The target is a tail assembly chaperone from Caudoviricetes, possibly one domain of it.

Target sequence: MTNIFKLDDIRSAAERRFAPTKFELGDGTVVTLPSVLRLGEKAREKVFAAIDEITDIQDQDDKDDSEVAEAVVEVTGRILAEVADRPKKLLASLEHDDIEVQAHLYMTVLTRWTKEVQMGEAESSPS

Starting nanobody (both chains are numbered sequentially): EVQVVESGGGLVQPGGSLRLSCAASGFTPNSGIVVVGWYRQAPGNQHERVAIIALLGRTHYPDSVKGRFTISRDNAKNTGYLQMNSLKSEDTAVYYCATDDPYDNLKNLKYWGQGTQVTVSS

Here is the predicted structure of the unmutated complex.
Amino acid sequence: MTNIFKLDDIRSAAERRFAPTKFELGDGTVVTLPSVLRLGEKAREKVFAAIDEITDIQDQDDKDDSEVAEAVVEVTGRILAEVADRPKKLLASLEHDDIEVQAHLYMTVLTRWTKEVQMGEAESSPS
Amino acid sequence: EVQVVESGGGLVQPGGSLRLSCAASGFTPNSGIVVVGWYRQAPGNQHERVAIIALLGRTHYPDSVKGRFTISRDNAKNTGYLQMNSLKSEDTAVYYCATDDPYDNLKNLKYWGQGTQVTVSS
Repeated sequence: MTNIFKLDDIRSAAERRFAPTKFELGDGTVVTLPSVLRLGEKAREKVFAAIDEITDIQDQDDKDDSEVAEAVVEVTGRILAEVADRPKKLLASLEHDDIEVQAHLYMTVLTRWTKEVQMGEAESSPS
Repeated sequence: EVQVVESGGGLVQPGGSLRLSCAASGFTPNSGIVVVGWYRQAPGNQHERVAIIALLGRTHYPDSVKGRFTISRDNAKNTGYLQMNSLKSEDTAVYYCATDDPYDNLKNLKYWGQGTQVTVSS
């Protein structure tokens, strides 16, 4: 039985969730993506719709990997362009001749950006 | 290495409820589950996704379970859940939990458990 919560742990978790995500590019430039919790409602809805679209694309196990990759790049690119402070620099740095590699780079950035904000109903087991 | 273990299956009467758990472990510090999917397979049938909770908490359900099944996750416990209500005999299957690799997610979920049996019978 433990109903004691450390406020410092709560503070640190909140700070991580509201913190921006930063990516250092090859030339030393830093691109910043604000936390999804900092987005306006309209921008957040666009991001949610795009994530729903990516989820549907990735669930198509019988599709050609290049077709999936092209769709992932297109949809993820819209998210990154919406939220990055330097979207042209970010997207240019993620370009790759192999579309599957490019899709992987885009998804890696997206996943890192959303890592600290794992929205959804958390249901703990009864104590 | 990430490991996934399902629990909570069993025998239940039609109309009953079960709550499945998906415990994931083996993450590095400051890592955890992000995408969780639940799949089922009955003998003689293909695998069917019954729920997924994706990036930023977006959920999807097929019509066959929509309104009856609810997926959730507890990030603090690295645990996913599937609440199954109003169970029917056709829900009888082995239920599998799957979760993503946080950094290799071009295709769907990578780490799968061994499954938990759900049997709905009078």

Every structure and outcome here reflects how a prediction model saw the interface, and none was measured in a laboratory.

The first design made the edits H60K/Y103F. The binder's H60, in CDR2, had rested against target D52, and its Y103, in CDR3, against target R112. The design scored above the start and became the reference, the best so far and the base for further edits. In a shifted pose, K60 formed a salt bridge with target D56, and F103 met target M119. A lysine plausibly suited this acidic stretch better than a mostly neutral histidine, although the two edits shared the credit.

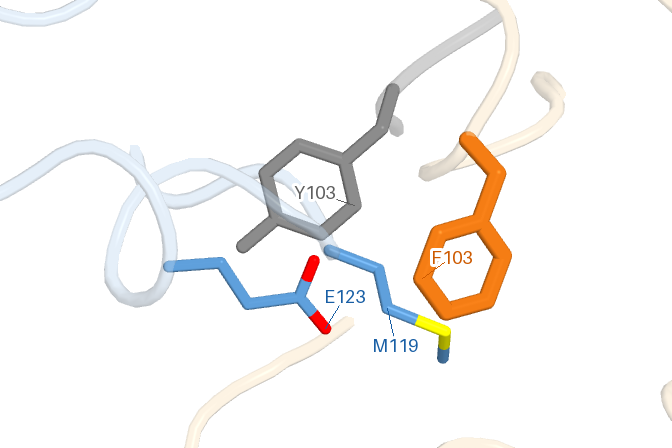
Y103F near target M119 and E123, with the old binder laid onto the new pose, the old side chain gray, the new one orange and target residues blue. The close-ups each come from a single predicted structure, whose polar contacts are dashed; the text counts only contacts that most of the models share.

Next came L55W/L106I/L109Y. In CDR2, L55 had lain against target I51, L110 and T114. In CDR3, L106 had contacted target Q58, D65, V68 and A69, while L109 only grazed target D59. The result was a large predicted loss. W55 reached additional target residues, but I106 and Y109 made only glancing contact, and binder N105 lost its hydrogen bonds. The bulky tryptophan may have displaced CDR3, or isoleucine may have fitted poorly.

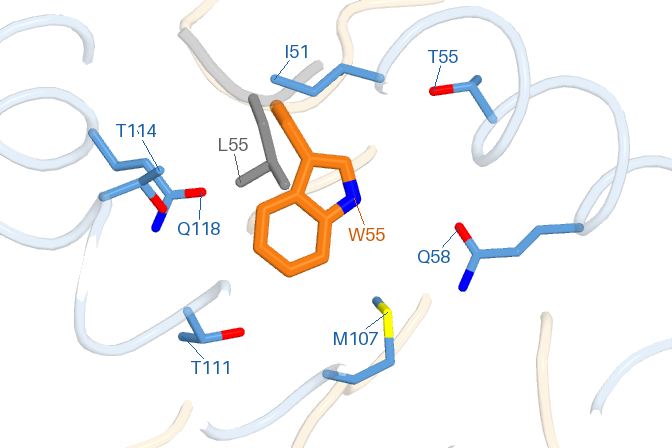
L55W among target I51, M107, T111 and Q118.

N105A/N108R changed two CDR3 asparagines. N105 had hydrogen-bonded to target Q58 and H104, and N108 to target T55 and Q58. The pair was computed to be favorable and was carried forward. R108 formed a salt bridge with target D65 and a hydrogen bond to the backbone of target K63, while A105 kept the backbone bond to Q58. Binder P102 and F103 also settled against target T111. The added charge pair may have helped, as may the repositioned loop.

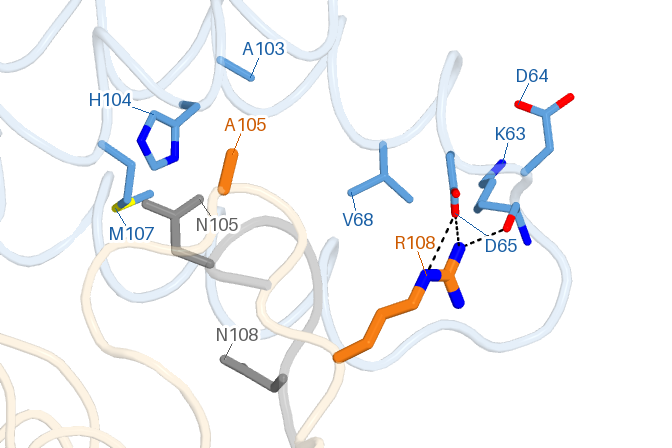
N105A/N108R with target K63, D65, A103 and H104.

A54V/L106V enlarged a CDR2 alanine that had brushed target I51 and T55, and shortened the leucine lying on target D65, V68 and A69. It scored far below the reference. V54 still made little contact, V106 no longer reached A69, and binder L56 left target W113. Valine may have been too short for position 106, though the pose moved as well.

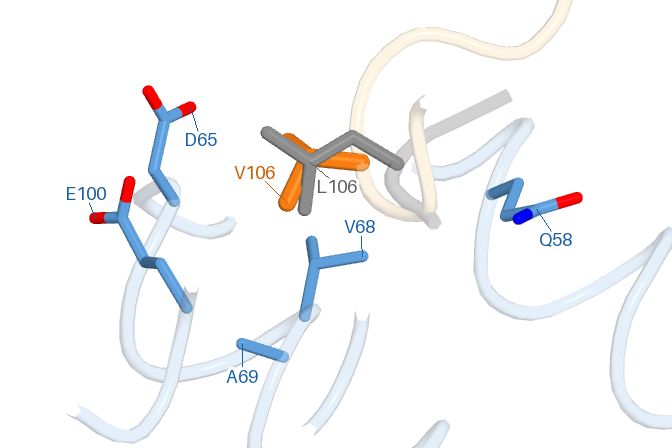
L106V beside target D65, V68 and A69.

In P29I/S31D/R58K, the first two edits fell in CDR1, where both old residues had skimmed target Q118. R58, in CDR2, had leaned on target F48 and I51 while pairing with target D52. These edits were expected to hurt considerably. I29 found no stable partner, D31 gained a salt bridge to target K115, and K58 kept F48 and D52 but lost I51. Lysine preserved the charge, so arginine's broad, flat end may also have mattered.

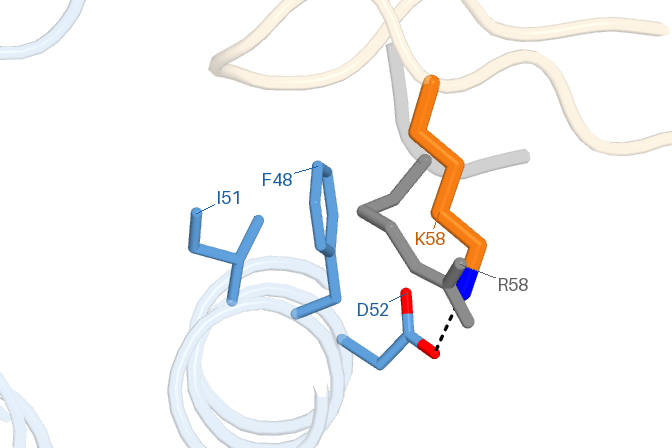
R58K with target F48, I51 and D52.

L56F/K60Y/K107T involved both CDR2 and CDR3. L56 had nestled among target V36, F48, I51, W113 and T114, K60 had paired with target D56, and K107 had touched target Q58 and M107. The design was far inferior by the score. The model could not place the binder reliably, so there were no trustworthy contacts to explain the result.

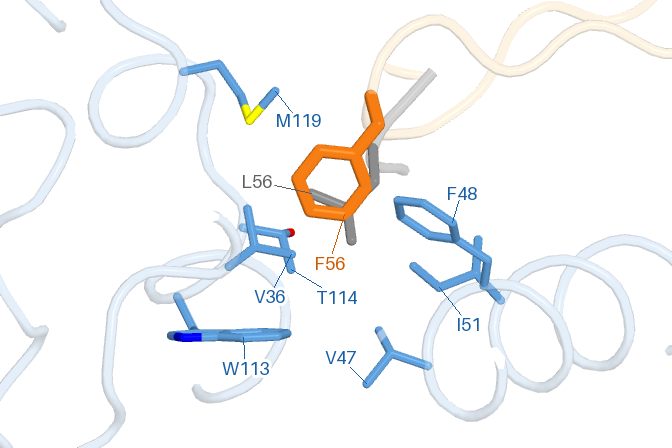
L56F with target V36, F48, I51 and W113.

K60Y/R108N replaced the two basic residues paired with target D56 and D65, respectively. It was computed to be strongly unfavorable. Y60 hydrogen-bonded to target D52 and N108 rested on target Q58, but both salt bridges were gone. Neutral contacts were probably a poor exchange for positive charges facing such an acidic surface.

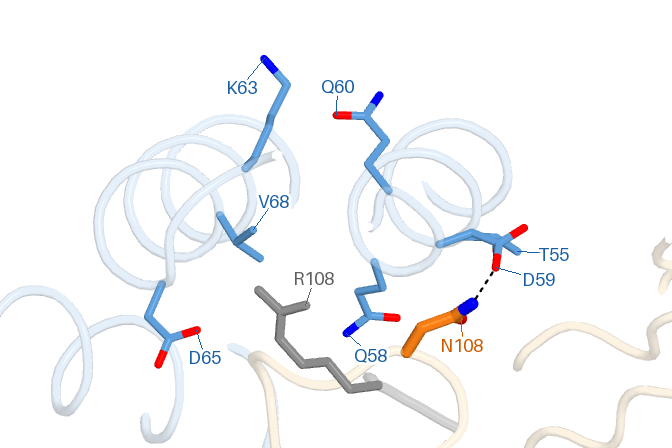
R108N near target Q58, K63 and D65.

N30S/K60H/F103P placed an edit in each CDR. N30 had lightly touched target V117 and Q118, K60 had bridged to target D56, and F103 had covered target T108, T111, R112 and V117. A large predicted loss followed. The backbone of S30 bonded to target K115, H60 returned to target D52, and P103 lay against target M107. Proline removed the aromatic surface and constrained the backbone, which may have compounded the loss of the lysine.

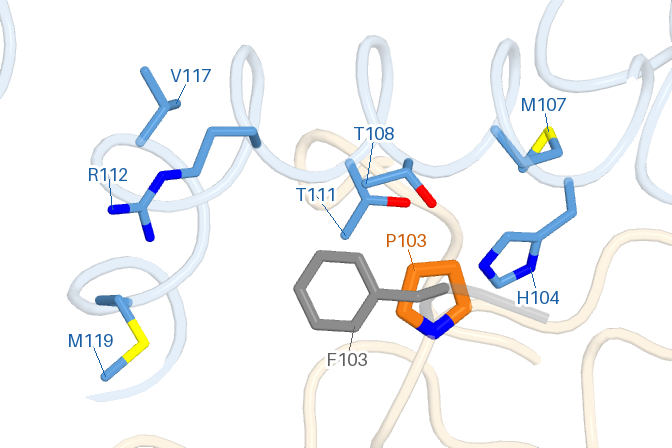
F103P with target M107, T108, T111, R112 and V117.

N30F/A54L put larger hydrophobic side chains at two lightly engaged positions, N30 near target V117 and Q118, and A54 near target I51 and T55. The design scored far below the reference. F30 met target K115 and L54 pressed on target D52 and T55, but binder V34, I52 and L56 each lost contacts. The added bulk seemed to gain local contact at the expense of the surrounding fit.

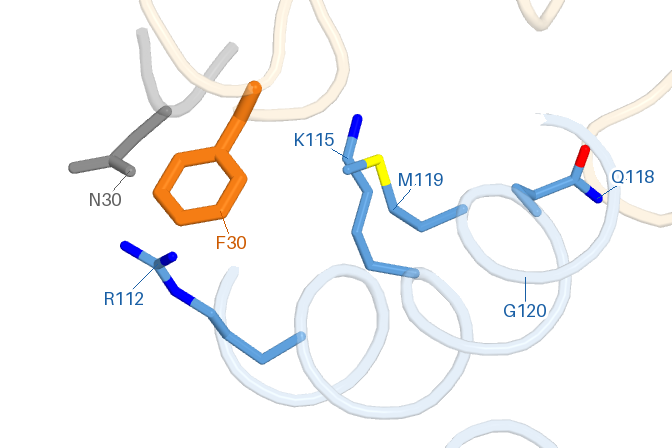
N30F near target K115 and Q118.

N30S/L55F altered the same peripheral asparagine along with the leucine seated on target I51 and L110. This combination was expected to hurt substantially. S30 only brushed target M119, and F55 kept the leucine's partners while adding target Q118. Its neighbor L56, however, lost target W113 and E116. As with tryptophan, a ring at position 55 may have been too large to leave the pose undisturbed.

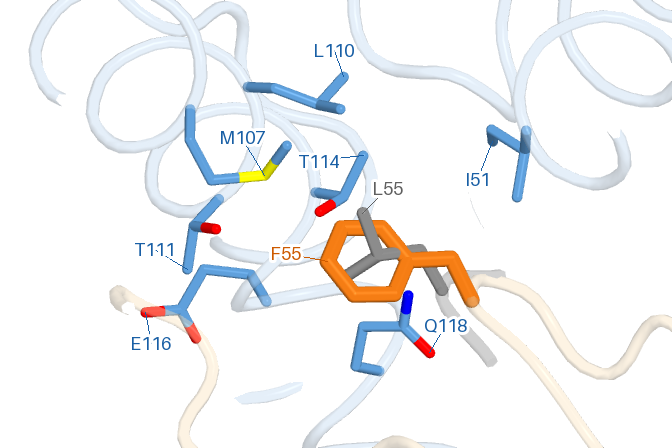
L55F among target I51, L110 and Q118.

L56W/R58Y/K107L exchanged the leucine in the hydrophobic patch around target F48, the arginine paired with target D52, and the lysine on target Q58 and M107. The design was markedly inferior by the score. W56 made broad contact, now including target V47 and M119, Y58 hydrogen-bonded to D52, and L107 kept the lysine's partners. The cost may have come from the lost arginine salt bridge, or from binder V34, R73 and N75 releasing target E116.

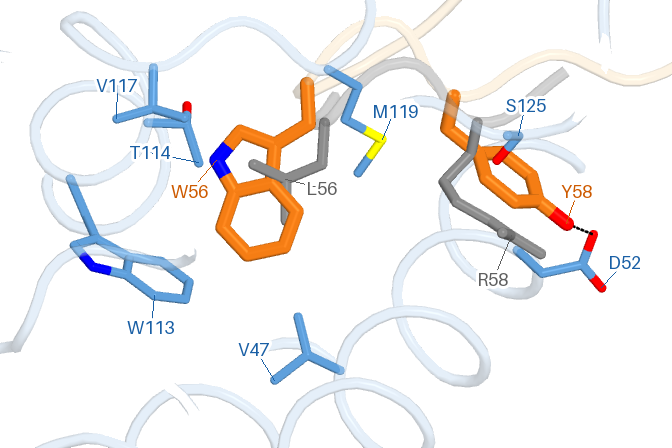
L56W/R58Y with target V47, D52, T114 and M119.

F103Y/L106N made two CDR3 residues more polar. F103 had spanned target T108, T111, R112 and V117, and L106 had sat on target D65, V68 and A69. The pair was computed to be unfavorable. Y103 was left grazing target H104, and N106 target Q58. Polar groups are costly to bury without partners, which could explain why both withdrew.

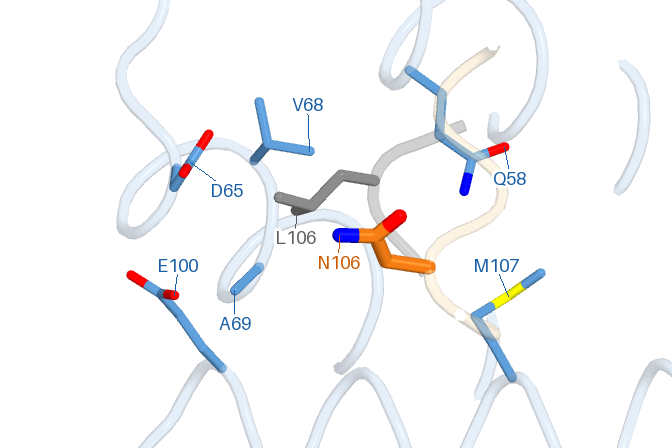
L106N near target Q58, D65, V68 and A69.

The following design was A54V/P102S/A105N. A54 had skimmed target I51 and T55. In CDR3, P102 had touched target V117 and bonded through its backbone to target T111, while A105 had contacted target Q58, A103 and H104. This was a predicted gain, and it became the reference. The binder adopted a different pose, yet V54 remained marginal, S102 had no consistent partner, and N105 kept only the backbone bond to Q58. These contacts did not explain the gain. Removing proline may have let CDR3 rearrange, since F103 now lay on target I51, I54 and M107.

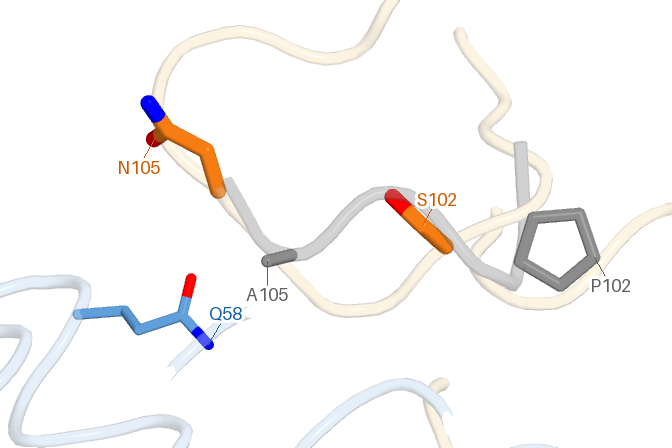
A105N/P102S near target Q58, with the old binder superimposed on the new pose.

V54T/L106V added a hydroxyl beside target I51 and T55 and trimmed the leucine that now rested on target T55 and Q58. It scored far below the new reference. T54 contacted T55, V106 moved to target V68 and A69, and binder K60 lost a salt bridge to target D59. The shorter side chain at 106 may again have failed to hold CDR3 in place.

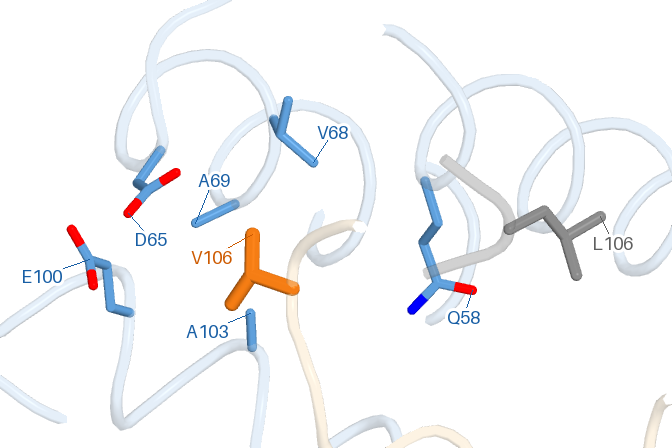
L106V with target Q58, V68 and A69, the old binder laid onto the new pose.

L56P/L106Y replaced two leucines, L56 among target V36, F48, I51, T114 and V117, and L106 on target T55 and Q58. The predicted loss was large. P56 left the hydrophobic patch for target Q118, and binder L55 and R58 also lost contacts. Y106 spread over another surface, around target V68, V72 and A103, which apparently could not compensate for dislodging CDR2.

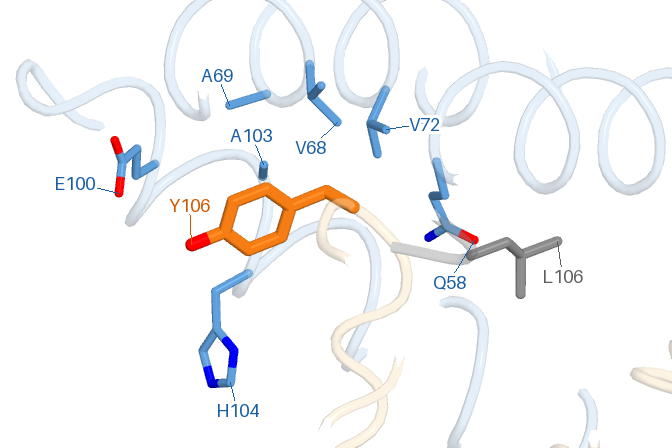
L106Y near target V68, V72, E100 and A103, with the old binder overlaid on the new pose.

R58E/F103N/L106V reversed the charge facing target D52, removed the ring lying on target I51, I54 and M107, and shortened the leucine on target T55 and Q58. It was computed to be highly unfavorable. E58 sat close to the like-charged D52, N103 only brushed target H104, and V106 moved toward target V72 and M107. Repulsion and lost hydrophobic contact probably both contributed.

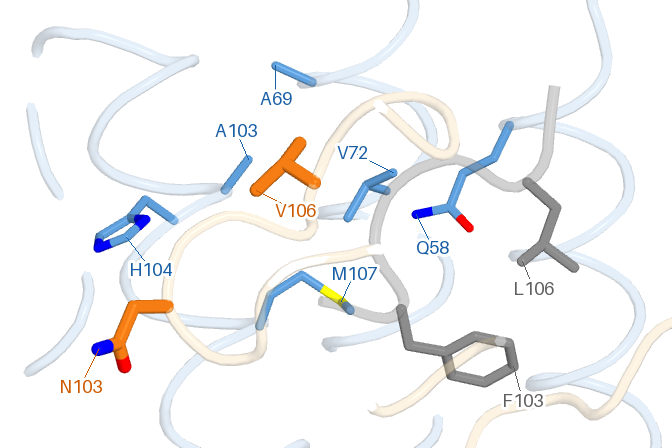
L106V/F103N with target Q58, V72, H104 and M107, the old binder laid onto the new pose.

The best design overall was the one produced by A54V/P102S/A105N. It scored far above the start and had a confidently predicted interface. With N105 restored, its net edits were A54V/H60K/P102S/Y103F/N108R.

Final sequence: EVQVVESGGGLVQPGGSLRLSCAASGFTPNSGIVVVGWYRQAPGNQHERVAIIVLLGRTKYPDSVKGRFTISRDNAKNTGYLQMNSLKSEDTAVYYCATDDSFDNLKRLKYWGQGTQVTVSS

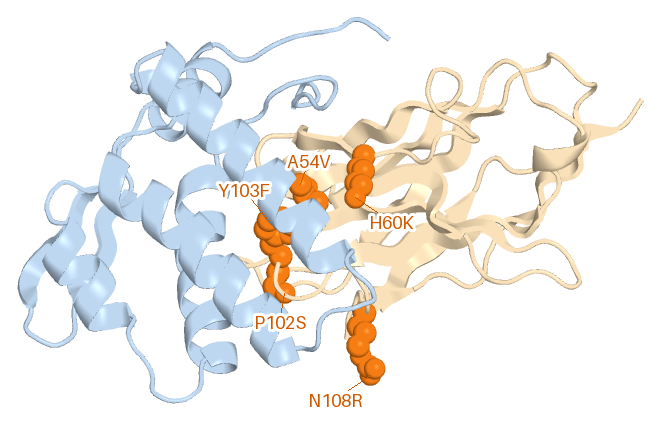
The final complex, with the target pale blue, the binder pale orange and side chains that differ from the start as orange spheres.

The predictions favored a binder that covered the target's hydrophobic helical surface and met the nearby acids with positive charge. In CDR2, that meant leucine at 55 against target I51 and L110, leucine at 56 in the patch around target V36 and F48, arginine at 58 for target D52, and lysine at 60 for target D56 and D59. In CDR3, it meant phenylalanine at 103 and leucine at 106, whose backbones joined that of N105 in bonding to target Q58. Binder R49, D104 and K107 added polar contacts to target D59, H104 and D61, respectively. R108 arrived with a predicted gain but was not among the final pose's main contacts.

The predictions disfavored designs with aromatic rings at binder positions 55 or 56, proline at 56 or 103, more polar residues at 103, or any tested replacement of R58, K60 or L106. Because every design combined edits and the poses moved, these preferences remained inferences from recurring patterns.